The target is GTP pyrophosphokinase; the sequence used may be only one domain of it.

Target sequence: MSSLERAIALAAQAHAGQVDKGGAPYILHPLRVMLRLTHPEARIVAVLHDVLEDCPITPEQLRGEGFSEEVLAALLALTKVAGEDYPAFIRRAGANPLARQVKLADLAENSDLSRIPEPGAEDLRRLEKYRQATDYLNSLACD

Starting binder, a nanobody numbered sequentially along the chain rather than by an antibody scheme: QVQLQESGGGLVQAGGSLRLSCAASGNPFAFGAMGWYRQAPGKEREFVAAIFVLGLTYYADSVKGRFTISRDNAKNTVYLQMNSLKPEDTAVYYCASRRLEYWGQGTQVTVSS

Here is the predicted structure of the unmutated complex.
């Protein structure tokens, strides 16, 4: 079974040189998402959640690192597929309990206005989209 | 925008070696992980190898021990050293970045017995 440290090291390699909208190193985002969670496998999924999106590696390579099938399924559930609209993506992520926890943490991080010094109309539209996704995902957790 | 150009393919006898090159231009190459994929006739494109910006590498099981991926960040170039080539390595080889659409011709590698 691969460790959280290996997951962090991989994510740091994957995101090296990337910056976010505010100019900060992109690796800080998955680290902050991870820190919102306490479950060990949820932390691994959180720190890796953009790796399949951003890197030319496959789930097979992650399996070779020793990550569990549960981690891999959650990572796939958090990776958009071609032609999928946002509500469909959110429903698919919500159907996986591990991915749902991570997506809620991801939405919480993406909704943090303190990292957007001058939010415009597009930022506010994204925040409303994130609020709706959060409400939906929380409604599933009552089950 | 990153543009990728593959080179170095050719015809080689089984047991031989080739080195493929992938030159990147446009947005800084050093910001992204790079990989090699290949596609044989009638088969789906398959992963061969990847190299991350800081040097971490991955290989498909079928090429481990025979192929070596490397990068030269000063030249914005990724290499695939292919040793102990087998006829089953015959394919068009594509250089890839996750954030880059590539429609280059690829480079043909043909391994004869």
């Amino acid at each position: 079974m691969s460790s959280l440290e290996r997951a962090i090291a991989l994510a740091a390699q994957a995101h090296a040189g990337q910056v976010d909208k505010g100019g900060a190193p992109y690796i800080l985002h998955p680290l902050r998402v991870m820190l919102r969670l306490t479950h060990p496998e949820a932390r691994i999924v959180a720190v890796l959640h953009d790796v399949l999106e951003d890197c030319p590696i496959t789930p097979e390579q992650l399996r070779g690192e020793g990550f569990s099938e549960e981690v891999l399924a959650a990572l796939l559930a958090l990776t958009k597929v071609a032609g999928e609209d946002y509500p469909a993506f959110i429903r698919r992520a919500g159907a996986n309990p591990l991915a749902r926890q991570v997506k809620l943490a991801d939405l919480a991080e993406n909704s943090d206005l303190s990292r957007i010094p001058e939010p415009g109309a597009e930022d506010l539209r994204r925040l409303e989209k994130y609020r709706q996704a959060t409400d939906y995902l929380n409604s599933l957790a009552c089950d | 925008q990153v543009q990728l150009q593959e080179s170095g393919g050719g015809l080689v006898q089984a047991g031989g070696s080739l080195r493929l090159s992938c030159a990147a231009s446009g947005n800084p190459f050093a910001f992204g992980a790079m990989g090699w994929y290949r596609q044989a006739p009638g088969k789906e494109r398959e992963f061969v190898a990847a190299i991350f910006v800081l040097g971490l590498t991955y290989y498909a099981d079928s090429v481990k021990g025979r192929f070596t991926i490397s990068r030269d960040n000063a030249k914005n170039t990724v290499y695939l050293q292919m040793n102990s080539l087998k006829p089953e390595d015959t394919a068009v080889y594509y250089c890839a970045s996750r954030r880059l659409e590539y429609w280059g011709q690829g480079t043909q590698v043909t391994v004869s017995s």

The structures are computed, and every statement about better or worse binding rests on scoring the interfaces in those predicted structures; nothing here was measured.

Take Gly55Ala/Tyr58Arg/Arg99Lys as the first variant, with the starting design as the parent. Predicted affinity decreases. In the parent, Tyr58 in CDR2 lies against the target's Ile57, Gln61 and Glu65 and hydrogen-bonds to Glu65. Gly55, also in CDR2, only grazes the target's Gln13, and Arg99 in CDR3 only grazes Asp54. The variant gives no pose reliable enough to read new contacts from. Arginine could in principle pair with the acidic Glu65, but it gives up tyrosine's aromatic ring, which may matter more here. With three replacements made together, the blame can't be assigned. The starting design remains the parent.

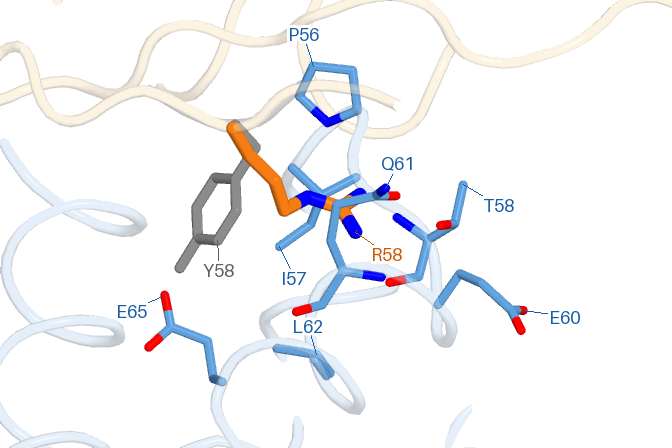
Close-up of Tyr58Arg laid onto the parent's pose, with the old side chain in gray, the new one in orange and target residues including Ile57, Gln61 and Glu65 in blue. Each close-up shows one of several predicted models, with close polar atoms joined by dashes; only those that persist from model to model count as bonds in the text.

Next comes a single replacement in CDR2, Leu54Phe. It is computed to be strongly unfavorable. Leu54 nestles against Gln13 and Ala16 on a target helix and the loop that follows it. Phenylalanine is just as greasy but bulkier, and the model finds no dependable placement for it. A plausible reading is that this spot is limited by size, not by a shortage of hydrophobic character. The parent is unchanged.

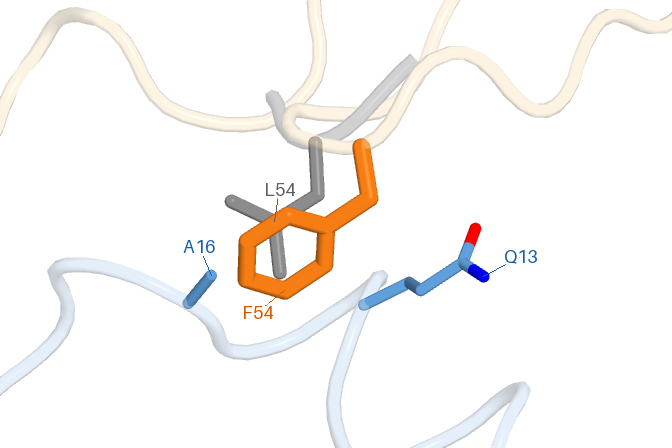
Close-up of Leu54Phe with the target's Gln13 and Ala16.

Arg98Gly moves to CDR3. Predicted binding is reduced. The parent's Arg98 rests against the target's Asp54, a helix residue beside the Cys55-Pro56 loop. Glycine has no side chain to put there, and the prediction no longer settles on a clear pose. Arginine and aspartate carry opposite charges, so losing that attraction probably contributes. Arg98 therefore stays.

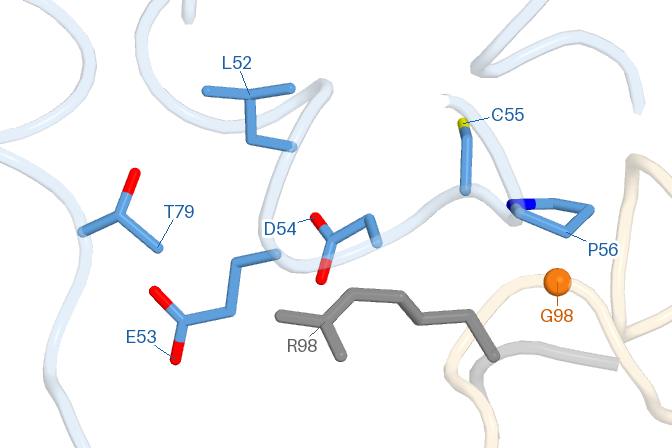
Close-up of Arg98Gly with nearby target residues including Asp54, Cys55 and Pro56.

Leu54Met returns to the CDR2 position that met Gln13 and Ala16. Here too, predicted affinity decreases, though less severely than with phenylalanine. Methionine is hydrophobic and similar in size to leucine, but it is longer, unbranched and more flexible. Again no trustworthy pose emerges, so the new contacts can't be listed. Taken with the phenylalanine result, this suggests that leucine's compact, branched shape suits the site. The parent keeps Leu54.

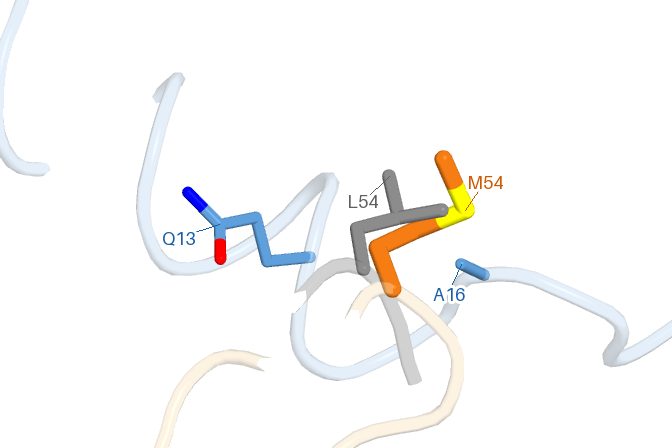
Close-up of Leu54Met with the target's Gln13 and Ala16.

Ala30Pro changes a CDR1 residue. The replacement is computed to be unfavorable. Ala30 has no steady contact with the target in the parent, so no interaction at the interface is obviously being lost. The variant's pose is also too uncertain to show what changed. Proline does restrict the backbone, which might disturb the loop, but the contacts neither support nor exclude that. Ala30 is kept.

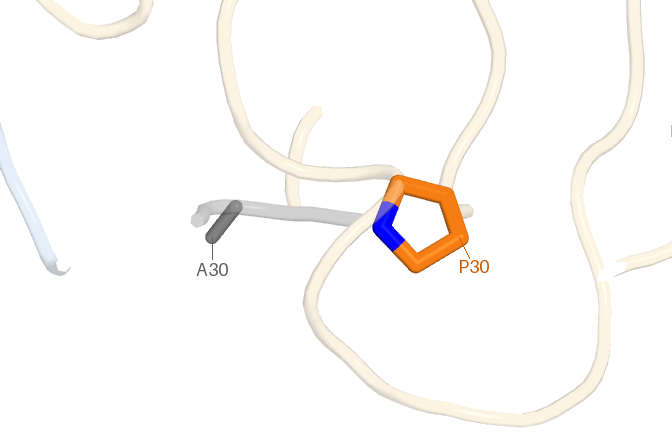
Close-up of Ala30Pro laid onto the parent's pose, where no target residue is close enough to be drawn.

The variant Phe29Ser/Phe52Leu/Arg98Gly touches all three CDRs. Predicted binding is sharply reduced. Phe52 in CDR2 is well buried in the parent, lying against the target's Leu10, Gln13, Ala14 and Ile57, while Phe29 in CDR1 has no steady target contact. Arg98 is the residue facing Asp54. Arg98Gly alone was less damaging against this same parent, so the other two replacements appear to add to the loss. Exchanging Phe52's broad ring for a smaller leucine is a reasonable suspect, but nothing here separates it from Phe29Ser. None of the three is carried forward.

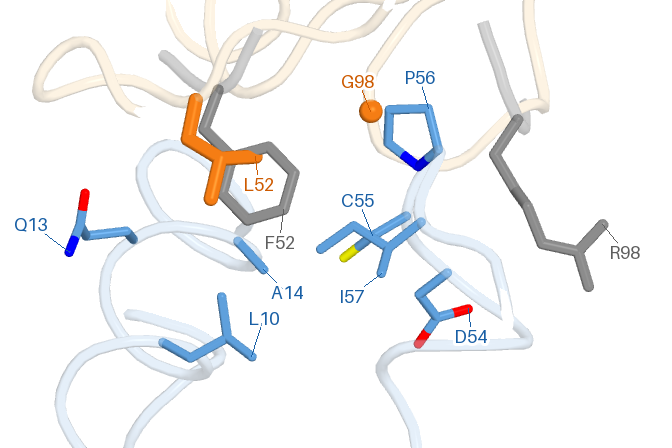
Close-up of Phe52Leu and Arg98Gly with target residues including Leu10, Gln13, Asp54 and Ile57.

Arg98Ser tests the CDR3 arginine with a small polar side chain. Predicted affinity falls steeply, further than it did with glycine. Serine is uncharged and much shorter than arginine, so it can't replace the attraction to the target's Asp54. That fits the glycine result in direction, but the contacts don't explain why serine fares worse than glycine, since neither variant yields a confident pose. The parent is still the starting design.

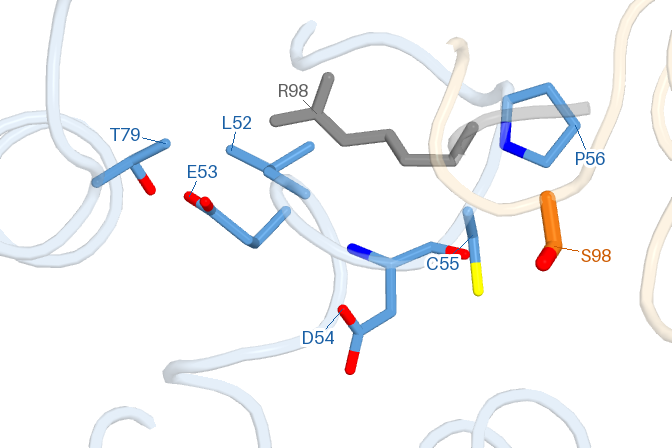
Close-up of Arg98Ser laid onto the parent's pose, with target residues including Asp54, Cys55 and Pro56.

Tyr58Phe removes only a hydroxyl group from the CDR2 tyrosine. Predicted affinity increases. The hydrogen bond to the target's Glu65 disappears, yet the ring still covers Ile57, Gln61 and Glu65 and now reaches Leu10 as well. Nearby, the framework residues Tyr37 and Phe47 gain contacts with Pro56 and Ile57 respectively, while Leu54 loses its contact with Gln13. The likely lesson is that a nonpolar ring suits this largely greasy patch better than a ring carrying a polar group. Phe58 is carried forward, and this variant becomes the parent.

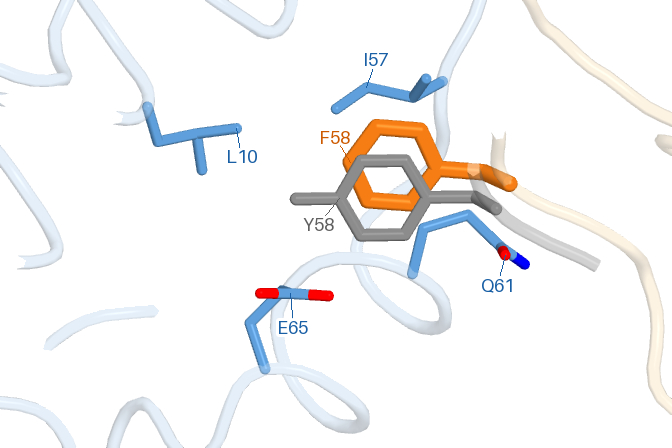
Close-up of Tyr58Phe with the target's Leu10, Ile57, Gln61 and Glu65.

Ala50Gln/Ala96Val/Arg99Asn is built on the Phe58 parent. It is computed to be highly unfavorable. This time there is a pose to inspect, and the nanobody has shifted on the target. Gln50 in CDR2 uses its side chain to hydrogen-bond to the backbone of Pro56, where Ala50 had simply made a nonpolar contact. In CDR3, Val96 loses Ala96's slight touch on Pro56, and Asn99 gives up the salt bridge that Arg99 had formed with Asp54. Phe52 gains Pro56, but Ala33 loses Cys55, Tyr37 loses Pro56 and Phe47 loses Ile57. One new hydrogen bond evidently doesn't make up for all this. Which replacement causes the shift remains open, and none is kept.

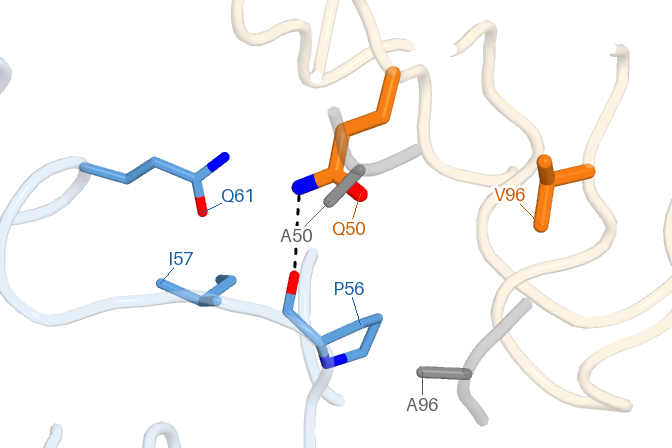
Close-up of Ala50Gln and Ala96Val with the target's Pro56, Ile57 and Gln61.

Val53Pro is a single replacement in CDR2. Predicted binding is improved. Val53 only brushes the target's Ala16 in the parent, whereas Pro53 sits firmly against both Ala14 and Ala16. Leu54 regains Gln13, and Arg98 now forms a salt bridge with Asp54. Proline is compact and nonpolar, which probably suits a surface made of small alanines. Pro53 joins Phe58 in the new parent.

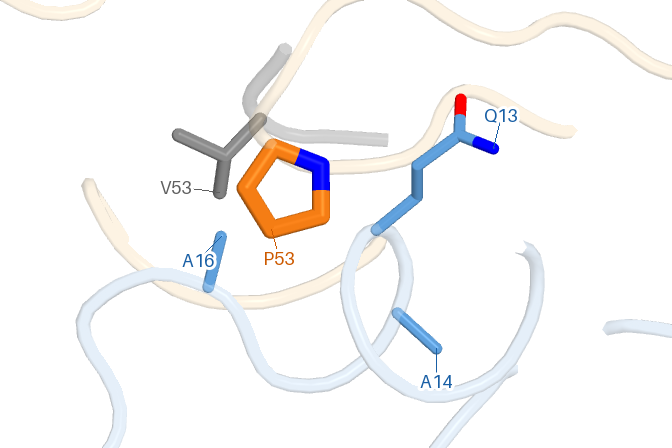
Close-up of Val53Pro with the target's Gln13, Ala14 and Ala16.

Ala30Ser returns to the CDR1 position that has no steady target contact. Predicted affinity drops sharply. The change is chemically small, a hydroxyl added to a tiny side chain, and the parent's contacts offer no explanation. The variant has no reliable pose to consult either. With proline also disfavored here, the safest statement is that alanine is preferred for reasons the interface doesn't reveal. The parent is unchanged.

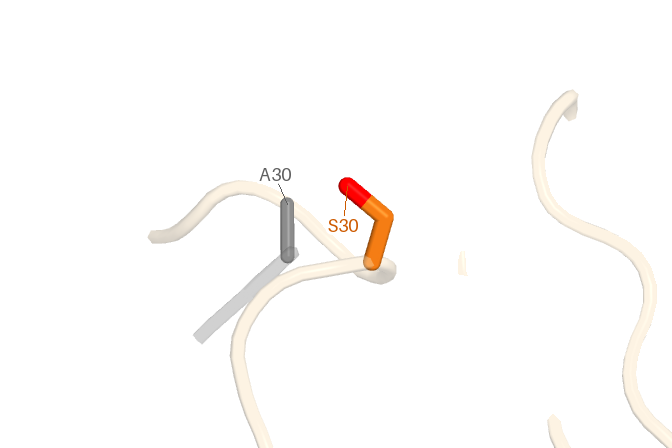
Close-up of Ala30Ser, where no target residue is close enough to be drawn.

Pro53Val/Phe58Leu/Arg98Lys restores the original valine at 53 and alters two other contact positions. Predicted binding is greatly reduced. Pro53 had been covering Ala14 and Ala16, Phe58 had been lying on Ile57, Gln61 and Glu65, and Arg98 had been paired with Asp54. Lysine keeps the positive charge and leucine keeps the hydrophobic character, so preserving the broad chemistry isn't enough for this combination. No confident pose shows which contact fails, and the shares can't be divided. The parent keeps Pro53, Phe58 and Arg98.

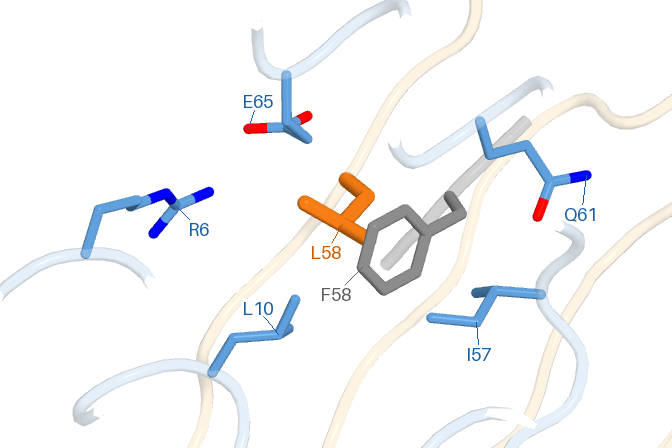
Close-up of Phe58Leu with target residues including Leu10, Ile57, Gln61 and Glu65.

Phe58Gly tests position 58 by itself. It is computed to be strongly unfavorable. Glycine removes the whole side chain that had been resting on the target's Ile57, Gln61 and Glu65, and the prediction loses its clear pose. Because this is the only replacement, the loss can be tied to position 58: the ring there probably supplies hydrophobic contact that the design depends on. Phe58 stays.

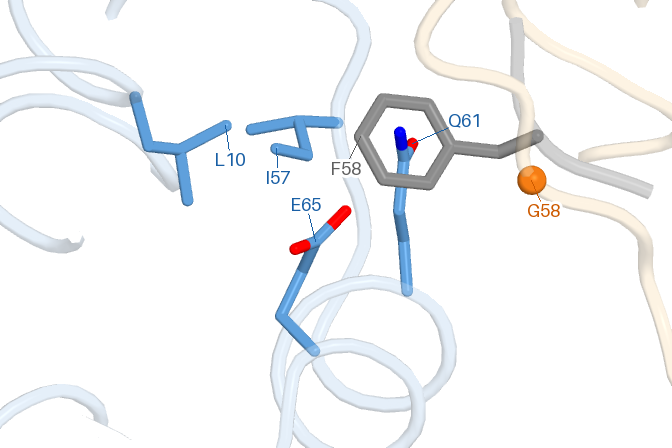
Close-up of Phe58Gly with the target's Leu10, Ile57, Gln61 and Glu65.

Gly35Leu puts a large side chain at a CDR1 position that had none. Predicted affinity decreases sharply. Gly35 only just touches the target's Pro56 in the parent. Leucine could in theory add greasy contact with that proline, but no dependable pose shows it doing so. The likeliest explanation is crowding, with too little room for a bulky side chain. Gly35 is retained.

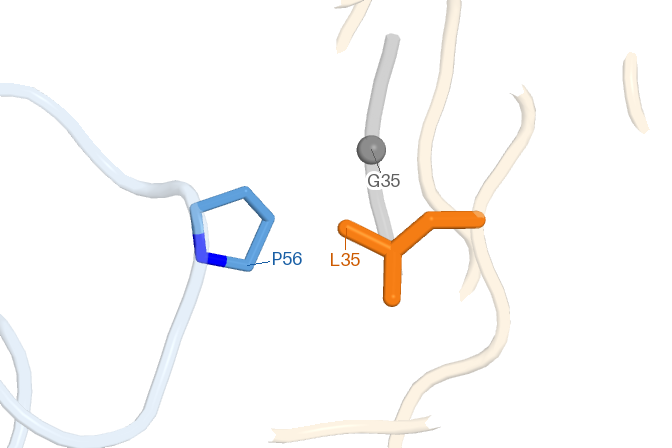
Close-up of Gly35Leu with the target's Pro56.

Phe29Ser/Leu56Tyr/Arg98Gly combines replacements in all three CDRs. Predicted affinity increases. Leu56 in CDR2 had touched only Gln13. Tyr56 covers Leu10, Gln13 and Glu65, hydrogen-bonds to Glu65, and also hydrogen-bonds to Gln13 through its own backbone. Position 29 has no steady target contact before or after. Gly98 gives up the salt bridge to Asp54 and leaves only faint touches on Asp54, Cys55 and Pro56; Phe47 also loses Thr58, and Arg99 loses a backbone hydrogen bond with Glu53. Tyrosine's mix of aromatic surface and polarity is the most visible gain and may outweigh those losses, but the three weren't tested separately here. All three are carried forward.

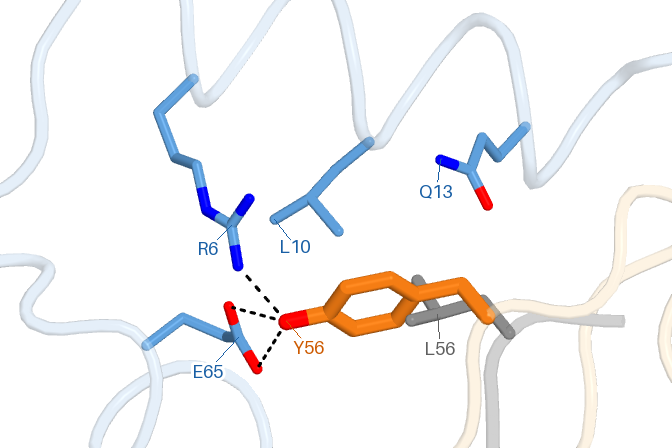
Close-up of Leu56Tyr with the target's Arg6, Leu10, Gln13 and Glu65.

Gly55Ile/Gly98Leu/Arg99Asp is built on that new parent. Predicted binding is severely reduced. Gly55 grazes Gln13, Gly98 lightly touches Asp54, Cys55 and Pro56, and Arg99 lies near Glu53 and Asp54. Two glycines become bulky residues, while the arginine becomes an acid facing acidic target residues. Charge repulsion is a sensible suspect, though crowding could contribute equally, and there is no confident pose to decide between them. None of these replacements is kept.

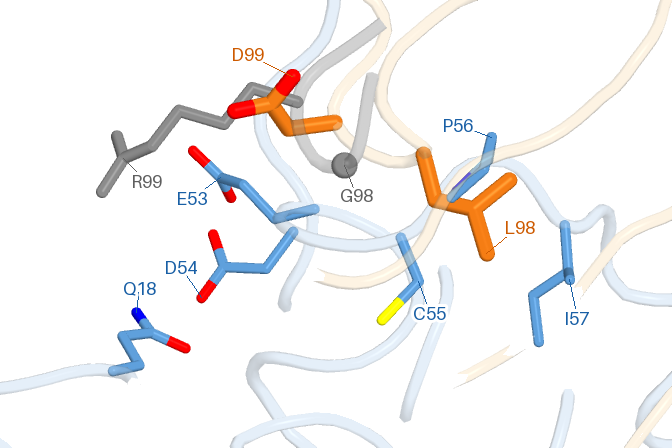
Close-up of Gly98Leu and Arg99Asp laid onto the parent's pose, with target residues including Glu53, Asp54, Cys55 and Pro56.

The overall best is therefore the parent carrying Phe29Ser, Val53Pro, Leu56Tyr, Tyr58Phe and Arg98Gly, with a predicted affinity far above that of the starting design.

Best design: QVQLQESGGGLVQAGGSLRLSCAASGNPSAFGAMGWYRQAPGKEREFVAAIFPLGYTFYADSVKGRFTISRDNAKNTVYLQMNSLKPEDTAVYYCASGRLEYWGQGTQVTVSS

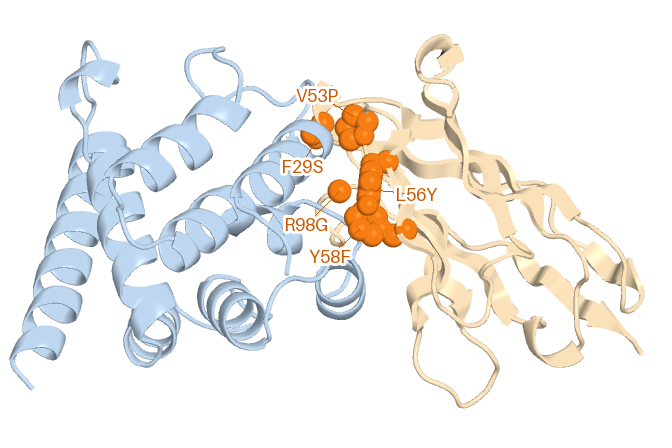
The whole final complex, with the target in pale blue, the binder in pale orange and the side chains that differ from the start shown as orange spheres.

What does this target want from a binder? The predictions favor a mostly hydrophobic CDR2 surface set against the helix residues Leu10, Gln13 and Ala14, the neighboring Ala16, the Cys55-Ile57 loop, and Gln61 and Glu65 on the next helix.

Position 58 carries much of that surface and favors a nonpolar aromatic ring: phenylalanine beats tyrosine, and glycine is very poor. Arginine and leucine were also in losing variants, but only alongside other replacements. Position 54 favors leucine over phenylalanine or methionine. At 53, compact proline is predicted to beat valine. Tyrosine at 56 looks useful because it combines ring contact with hydrogen bonding to Glu65, although it arrived with two other changes. Phe52 is worth keeping for its broad contact, with the caveat that its replacement was never isolated.

Around the target's Pro56, small Ala33, Tyr37 and Leu100 all make contact in the best design. Keep Gly35 small, and leave Ala30 alone even though the contacts don't explain its sensitivity.

Position 98 depends on context. Arginine is favored over glycine or serine in the starting design, yet glycine is accepted in the best one alongside Tyr56 and Ser29. Near Glu53 and Asp54, the cautious choice is to avoid adding negative charge. The best design still has its framework Asp61 close to the target's Glu60, a pairing of like charges that would be a reasonable place to look for further improvement.